Designing a nanobody against signal peptidase I

The nanobody in this tutorial covers a patch of strands and neighbouring loops on signal peptidase I from Actinomycetes. The surface is mixed: tryptophans, a valine and a proline lie among several positively charged arginines. Nothing here has been tested in an assay, and all structures and effects on binding are a model's predictions.

Target sequence: MAWWIRVTVRGHSMSPTLHDGQRLVARRLRRHPRRGDVIVFRVPDDELPHRIKRVAAVAGDPLPDWLAPALPGLSHVPPGHVAVVGDNPRSQDSRQLGLVDCRDVLGRVPGT

Starting nanobody: EVQLVESGGGLVQAGGSLRLSCVASGINIDNHFLAWYRQPPGNERDWVATIEDDETDYADSVKGRFTVSRDNAKNTLYLQMNSLEPEDTATYYCWDDDEKIWGQGTLVTVSS

Predicted structure:
Amino acid sequence: MAWWIRVTVRGHSMSPTLHDGQRLVARRLRRHPRRGDVIVFRVPDDELPHRIKRVAAVAGDPLPDWLAPALPGLSHVPPGHVAVVGDNPRSQDSRQLGLVDCRDVLGRVPGT
Amino acid sequence: EVQLVESGGGLVQAGGSLRLSCVASGINIDNHFLAWYRQPPGNERDWVATIEDDETDYADSVKGRFTVSRDNAKNTLYLQMNSLEPEDTATYYCWDDDEKIWGQGTLVTVSS
């Protein structure tokens, strides 16, 4: 049984760390994502089959200052969720995507 | 003082073969997620091959030509590269995802 998936990077949200068209593997997580992990996750209503972003905050963390205004009524990341950000400062992040449910995480990109 | 050290790179003519070694010290690589990546001159680091337990996978561009393996008794990861092409020219890196460490790289140059 394979513990990874193949991934092709689409777009520039992880520039300069990852580049459009780059082929990778993502290792299936055996634990919840950690702060700093680059994760591949499914967004059900998104045009793309998956997104790739960096975990900025994990369950129990205070919401980052840049995110808190977009999620009024929350002070901390709730259980089972993470906040995400692209390495490209012009990319979408949890302000647009919302918090990512850990059940939607497909894997973590090694070497990032 | 955990280290990965690659060796076996060099200059080879197209159609030739090389075997790369990645020797681990300070850790036991048994059951680790291990991978080979390569960085062509002026380009980004790309995934080449992965091994975890007895399962392997390869980038499409190298499948059928490259074989990843390991010898747990020698604490060494290998990449056998056959039918080399000029587009295989790159610095090759090994990665241990359980220890989160890179080797320093070994240069492979494939001439026409």

Residues are numbered sequentially along each chain, not by an antibody scheme. Each design is built on the best one so far, called the reference, and compared with it. The starting nanobody is the first reference.

Problem. What happens when F33A in the binder's CDR1 is combined with Y58D in CDR2?

Solution. The pair is predicted to destabilize the complex greatly and is dropped. In the reference, binder Phe33 rests against target Trp4, Arg27 and Pro110, while binder Tyr58 makes a backbone hydrogen bond to target Arg6. The new design cannot be placed reliably on the target. Losing the broad ring at position 33 is a plausible cause, but the two replacements cannot be separated.

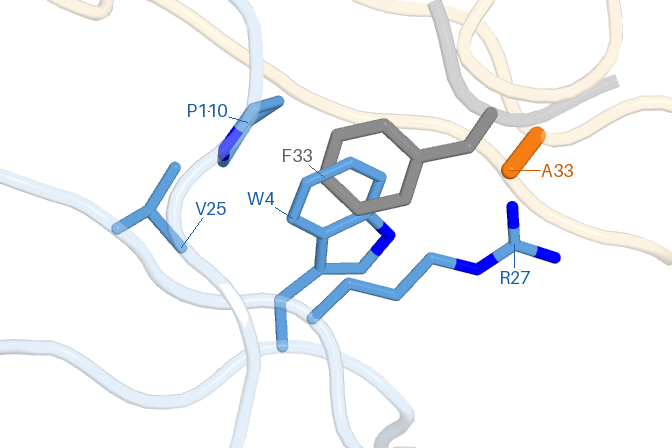
F33A, with the old side chain in gray, the new one in orange, and target Trp4, Val25, Arg27 and Pro110 in blue. Only one of the repeated predictions is pictured each time, with dashes for its possible hydrogen bonds; some don't hold up in repeat predictions, and the text doesn't count them.

Problem. How does N31D, which adds a negative charge to CDR1, affect the complex?

Solution. Predicted stability is essentially unchanged, and the reference stays. Neither asparagine nor aspartate keeps a contact with the target here, so the charge probably lies too far from the arginines to matter.

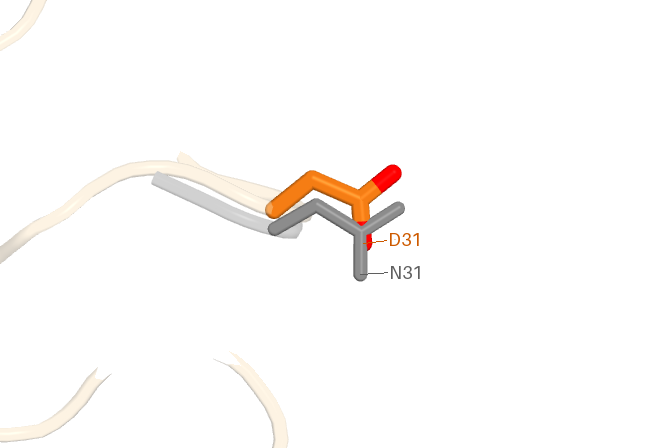
N31D, with no target residue near enough to be drawn.

Problem. What does D98G in CDR3 do?

Solution. It is predicted to destabilize the complex, so Asp98 is retained. This binder aspartate forms a salt bridge with target Arg27, whereas glycine makes no lasting contact. The lost charge pair is the likely cost, perhaps along with a floppier loop.

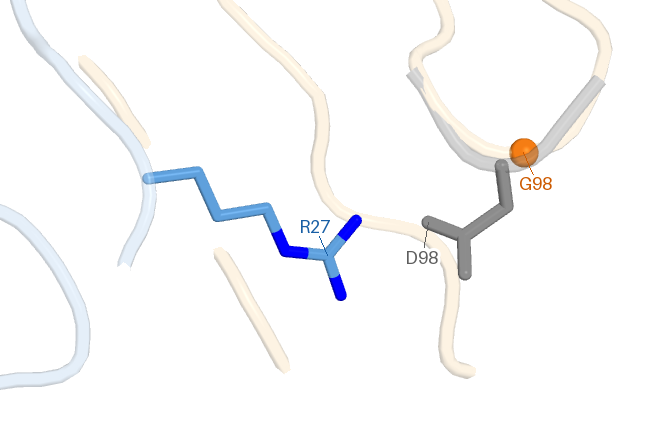
D98G beside target Arg27.

Problem. How does a design with Y58M in CDR2 and D97L in CDR3 fare?

Solution. A large destabilization is predicted, and neither replacement is kept. Binder Asp97 pairs with both Arg27 and Arg108 of the target and lies against its Pro110. Leucine is similar in size but cannot form salt bridges. That seems a likelier cause than the change at binder position 58, whose bond to target Arg6 uses the backbone, but the design has no trustworthy bound arrangement to inspect.

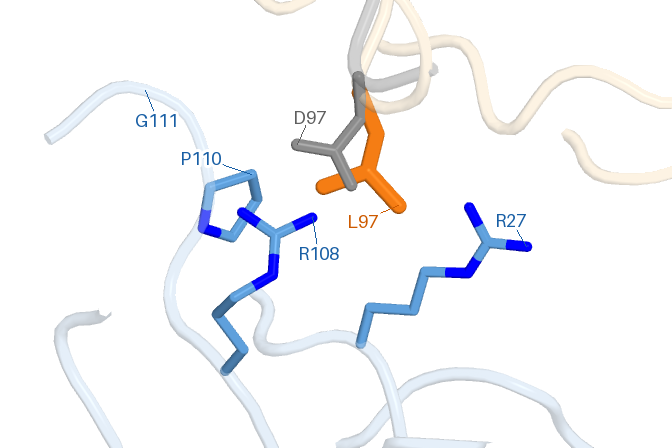
D97L with target Arg27, Arg108, Pro110 and Gly111.

Problem. What follows from E52H in CDR2?

Solution. This replacement is predicted to stabilize the complex, and the design becomes the reference. Binder Glu52 touches target Trp3 and forms salt bridges with target Arg27 and Arg30. Histidine keeps only the tryptophan contact, and binder Lys100 now sits near the like charge of target Arg31. These contacts do not explain the gain, though a largely neutral side chain may be easier to bury beside a tryptophan.

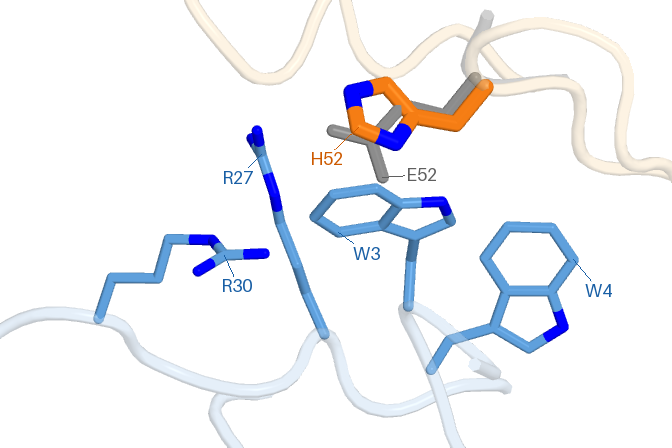
E52H among target Trp3, Trp4, Arg27 and Arg30.

Problem. With His52 in place, what is the effect of E55Y in CDR2?

Solution. The tyrosine is predicted to destabilize the complex and is not adopted. In this reference, binder Glu55 lies against target Trp3, and tyrosine reaches both Trp3 and Trp4. Elsewhere, however, binder Glu44 loses a hydrogen bond to target His19. The larger ring may shift the binder enough to outweigh its added contact.

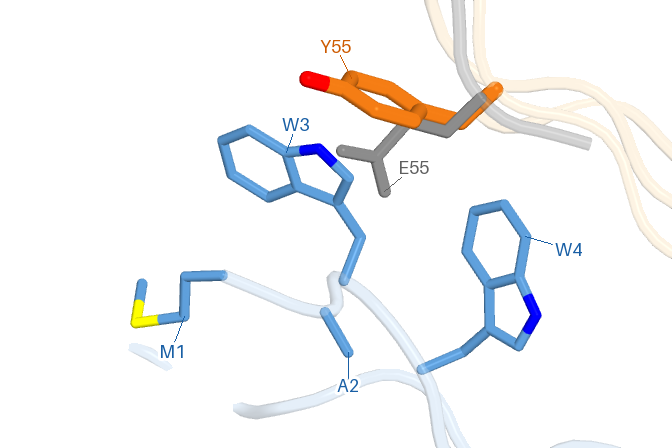
E55Y near target Met1, Ala2, Trp3 and Trp4.

Problem. What if CDR2 takes two aromatic residues, E55W and D57Y?

Solution. Together they are predicted to destabilize the complex, leaving the reference as it is. Binder position 55 moves from target Trp3 to Trp4. Binder Asp57 touches and hydrogen-bonds to target Trp4 and forms a salt bridge with Arg6, whereas Tyr57 simply leans on target Arg6 and Val25. The bonds from binder Tyr58 and Asp60 to that arginine also go, as does the one from binder Glu44 to target His19. Binder Tyr37 gains a hydrogen bond to the backbone of target Pro110, and binder Lys100 approaches the like charge of target Arg34. The broken network around Arg6 probably contributes to the loss.

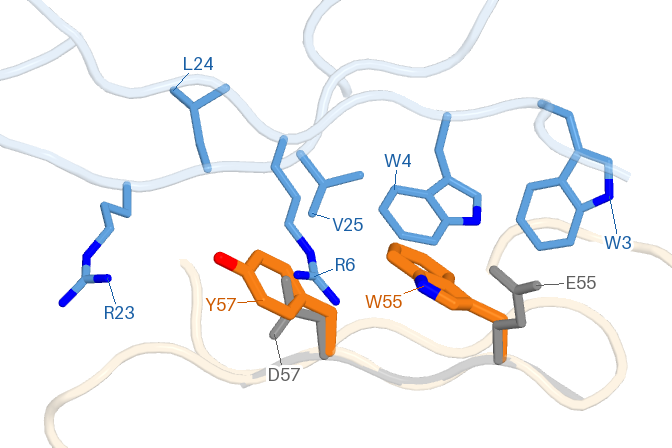
D57Y and E55W, with the old binder laid onto the new pose, near target Trp3, Trp4, Arg6 and Val25.

Problem. What comes of pairing H52L in CDR2 with K100R in CDR3?

Solution. The combination is predicted to stabilize the complex, and both replacements enter the reference. Binder Leu52 keeps the contact with target Trp3, now through a wholly nonpolar side chain. Binder Lys100 has only like-charged target neighbours, Arg31 and Arg108. Arg100 also lies near positive charges, target Arg34 and Arg108, but it packs against the latter and forms a salt bridge with target Asp37. That bridge is an appealing explanation, although either replacement could be responsible.

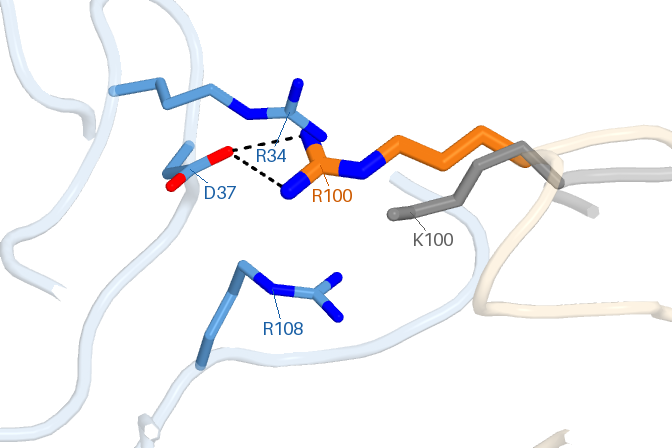
K100R with target Arg34, Asp37 and Arg108.

Problem. How do T50F in CDR2 and R100Y in CDR3 change matters?

Solution. They are predicted to destabilize the complex and are set aside. Binder Thr50 touches target Trp4, while phenylalanine meets Val25 instead. Binder Tyr100 still lies against target Arg108 and hydrogen-bonds to it, Arg31 and Asp37, but the salt bridge is gone. Binder Arg45 also loses its backbone bond to target Gln22, and binder Trp95 leaves target Pro110. The new hydrogen bonds apparently fail to repay these losses.

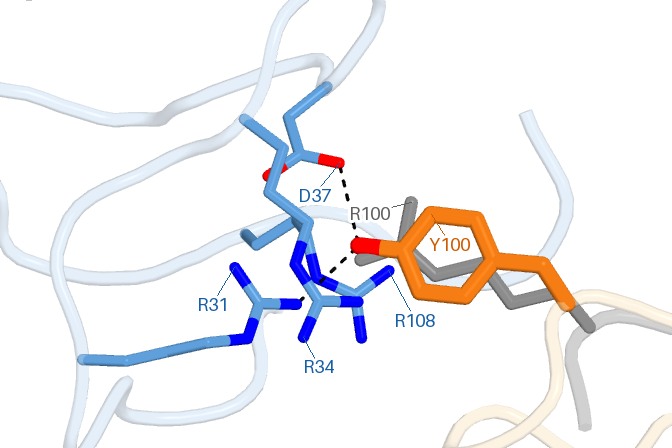
R100Y with target Arg31, Arg34, Asp37 and Arg108.

Problem. What is the result of L52V in CDR2 together with D98Q in CDR3?

Solution. The complex is predicted to be strongly destabilized, so the reference stands. Binder Val52 keeps the contact with target Trp3 and adds Trp4, but the neutral Gln98 only grazes target Arg27. Given the result for D98G, the missing salt bridge is the main suspect.

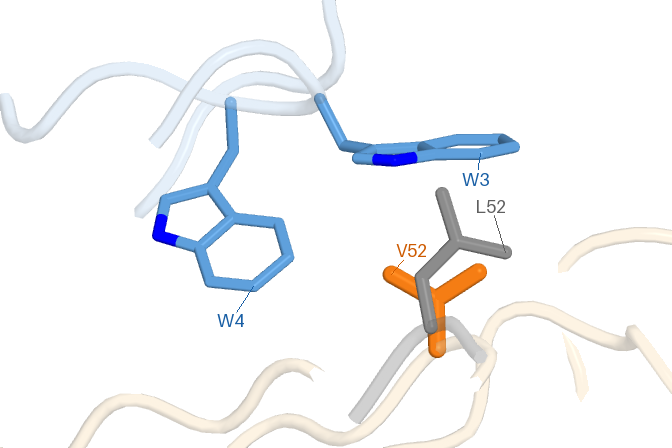
L52V beside target Trp3 and Trp4.

Problem. What happens with D53G in CDR2?

Solution. The complex is predicted to be about as stable as before, and the replacement is not carried forward. Neither residue engages the target consistently. The contrast with D98G suggests that an aspartate's value depends on having a partner.

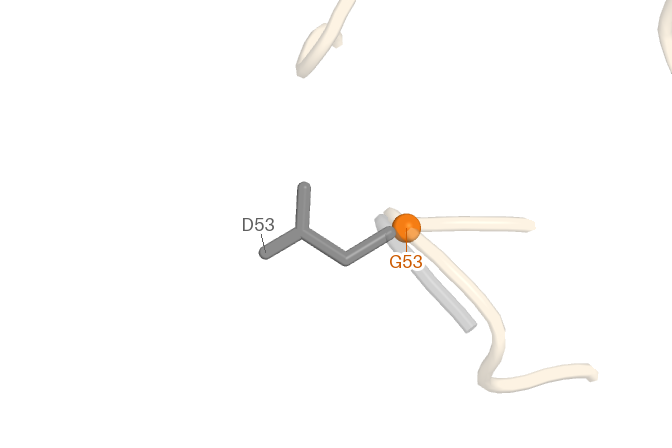
D53G, with no target residue within drawing range.

Problem. How does the complex respond to L52I and D57G, both in CDR2?

Solution. Destabilization is predicted, and the design is discarded. Binder Ile52 touches target Trp3 as leucine does. Gly57, however, only brushes target Trp4, giving up the aspartate's hydrogen bond to it and the salt bridge with target Arg6. Binder Thr50 also loses contact with that tryptophan. The contacts point to position 57, although this design does not isolate it.

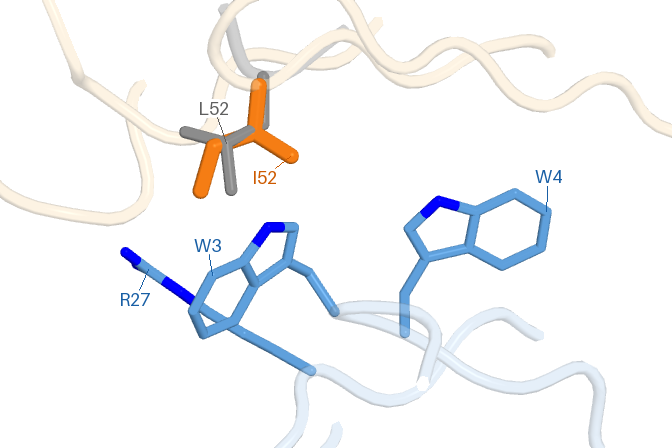
L52I with target Trp3, Trp4 and Arg27.

Problem. What does T50K in CDR2 do on its own?

Solution. Lysine here is predicted to destabilize the complex severely, so the reference keeps threonine. Both side chains touch target Trp4, but with lysine present, binder Phe33 no longer does. A long, charged side chain may disturb this nonpolar cluster, and an arginine-rich surface offers little to offset its charge.

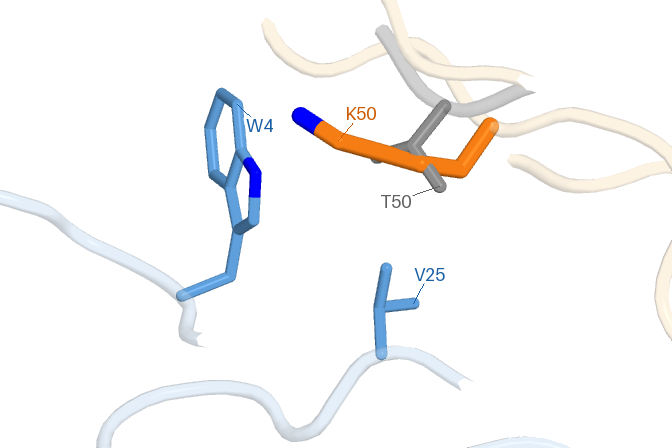
T50K beside target Trp4 and Val25.

Problem. What about an aromatic residue in CDR3, through D98Y?

Solution. The prediction is a large destabilization, and the reference is unchanged. Binder Tyr98 makes only a glancing contact with target Arg34 in place of the salt bridge to target Arg27. With both glycine and tyrosine falling short, this position appears to need the negative charge.

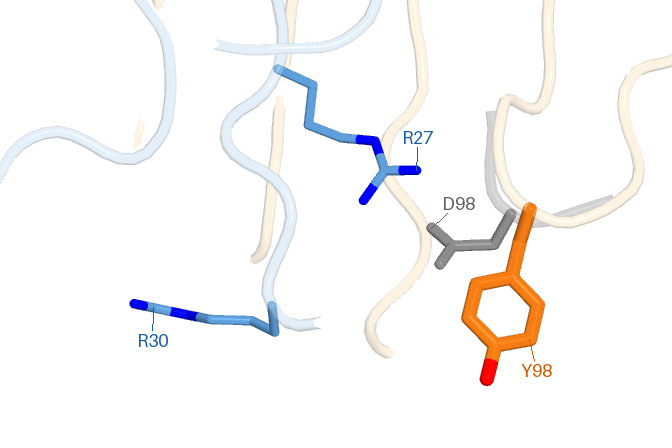
D98Y near target Arg27 and Arg30.

Problem. What if L52V in CDR2 is combined with D98K in CDR3?

Solution. This pair is predicted to destabilize the complex greatly and is also dropped. Binder Val52 again touches target Trp3 and Trp4, while Lys98 finds no steady partner. Binder Phe33 loses target Pro110, and binder Asp60 loses a salt bridge with target Arg23. Reversing the charge that faces Arg27 is the probable cause, but valine is never tried alone.

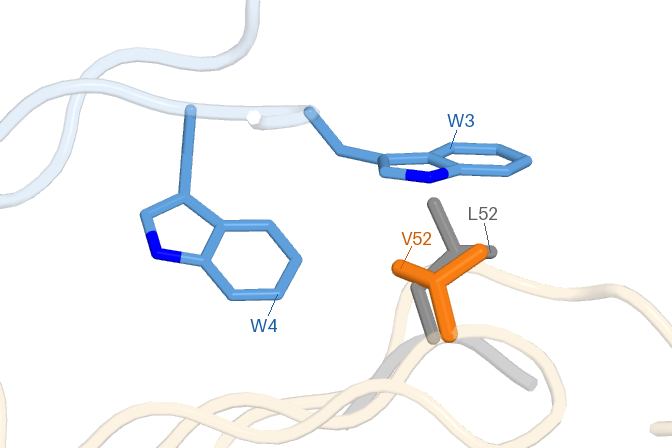
L52V with target Trp3 and Trp4.

Problem. How does a design with T50L and Y58E, both in CDR2, compare?

Solution. These replacements are predicted to stabilize the complex, and both join the reference. Binder Leu50 spans target Trp4 and Val25, whereas threonine, lysine and phenylalanine each reach only one of them. Binder Glu58 preserves the backbone hydrogen bond to target Arg6, and binder Asp46 gains a hydrogen bond to target Gln22. A better nonpolar fit and extra negative charge may both help, though their shares are unknown.

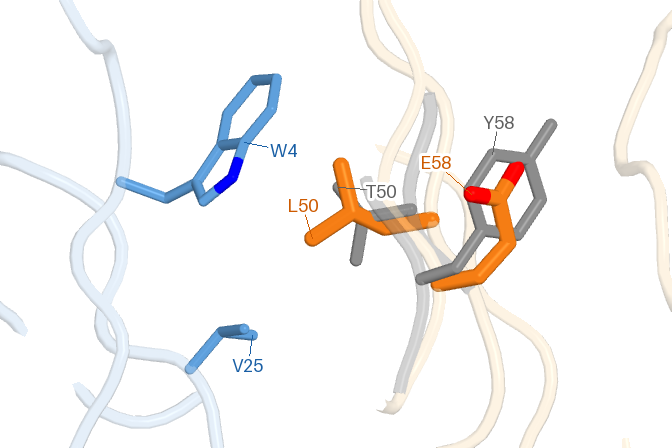
T50L and Y58E with target Trp4 and Val25.

That design is the best overall. It carries T50L, E52L, Y58E and K100R, and is predicted to form a far more stable complex than the starting nanobody, with a confidently modelled interface.

Final nanobody: EVQLVESGGGLVQAGGSLRLSCVASGINIDNHFLAWYRQPPGNERDWVALILDDETDEADSVKGRFTVSRDNAKNTLYLQMNSLEPEDTATYYCWDDDERIWGQGTLVTVSS

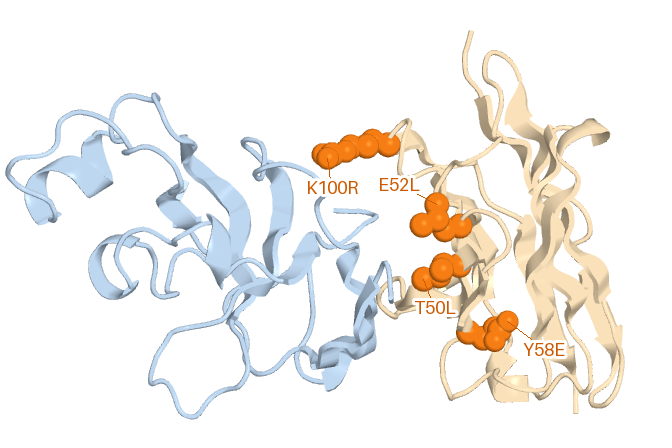
The whole final complex, with the target in pale blue, the binder in pale orange, and side chains that differ from the start as orange spheres.

The predictions favor a binder that meets the target's nonpolar residues with nonpolar side chains. Binder Phe33 covers target Trp4 and Pro110, Leu50 covers Trp4 and Val25, and Leu52 covers Trp3 and Trp4. Binder Trp47, Trp95 and Trp102 extend the packing, though they are never varied.

Around this cluster, the predictions favor charges with specific partners: binder Asp57 with target Arg6, Asp97 with Arg27 and Arg108, Asp98 with Arg27, and Arg100 with Asp37. The evidence is most direct for Asp98, since the others change only in pairs. Binder position 58 bonds through its backbone and accepts glutamate alongside Leu50, while the replacements at 31 and 53, which lack steady contacts, make little difference. The changes to avoid, as modelled, are removing the paired aspartates, placing lysine at 50, placing a bulky aromatic at 55 and, probably, giving up the ring at 33.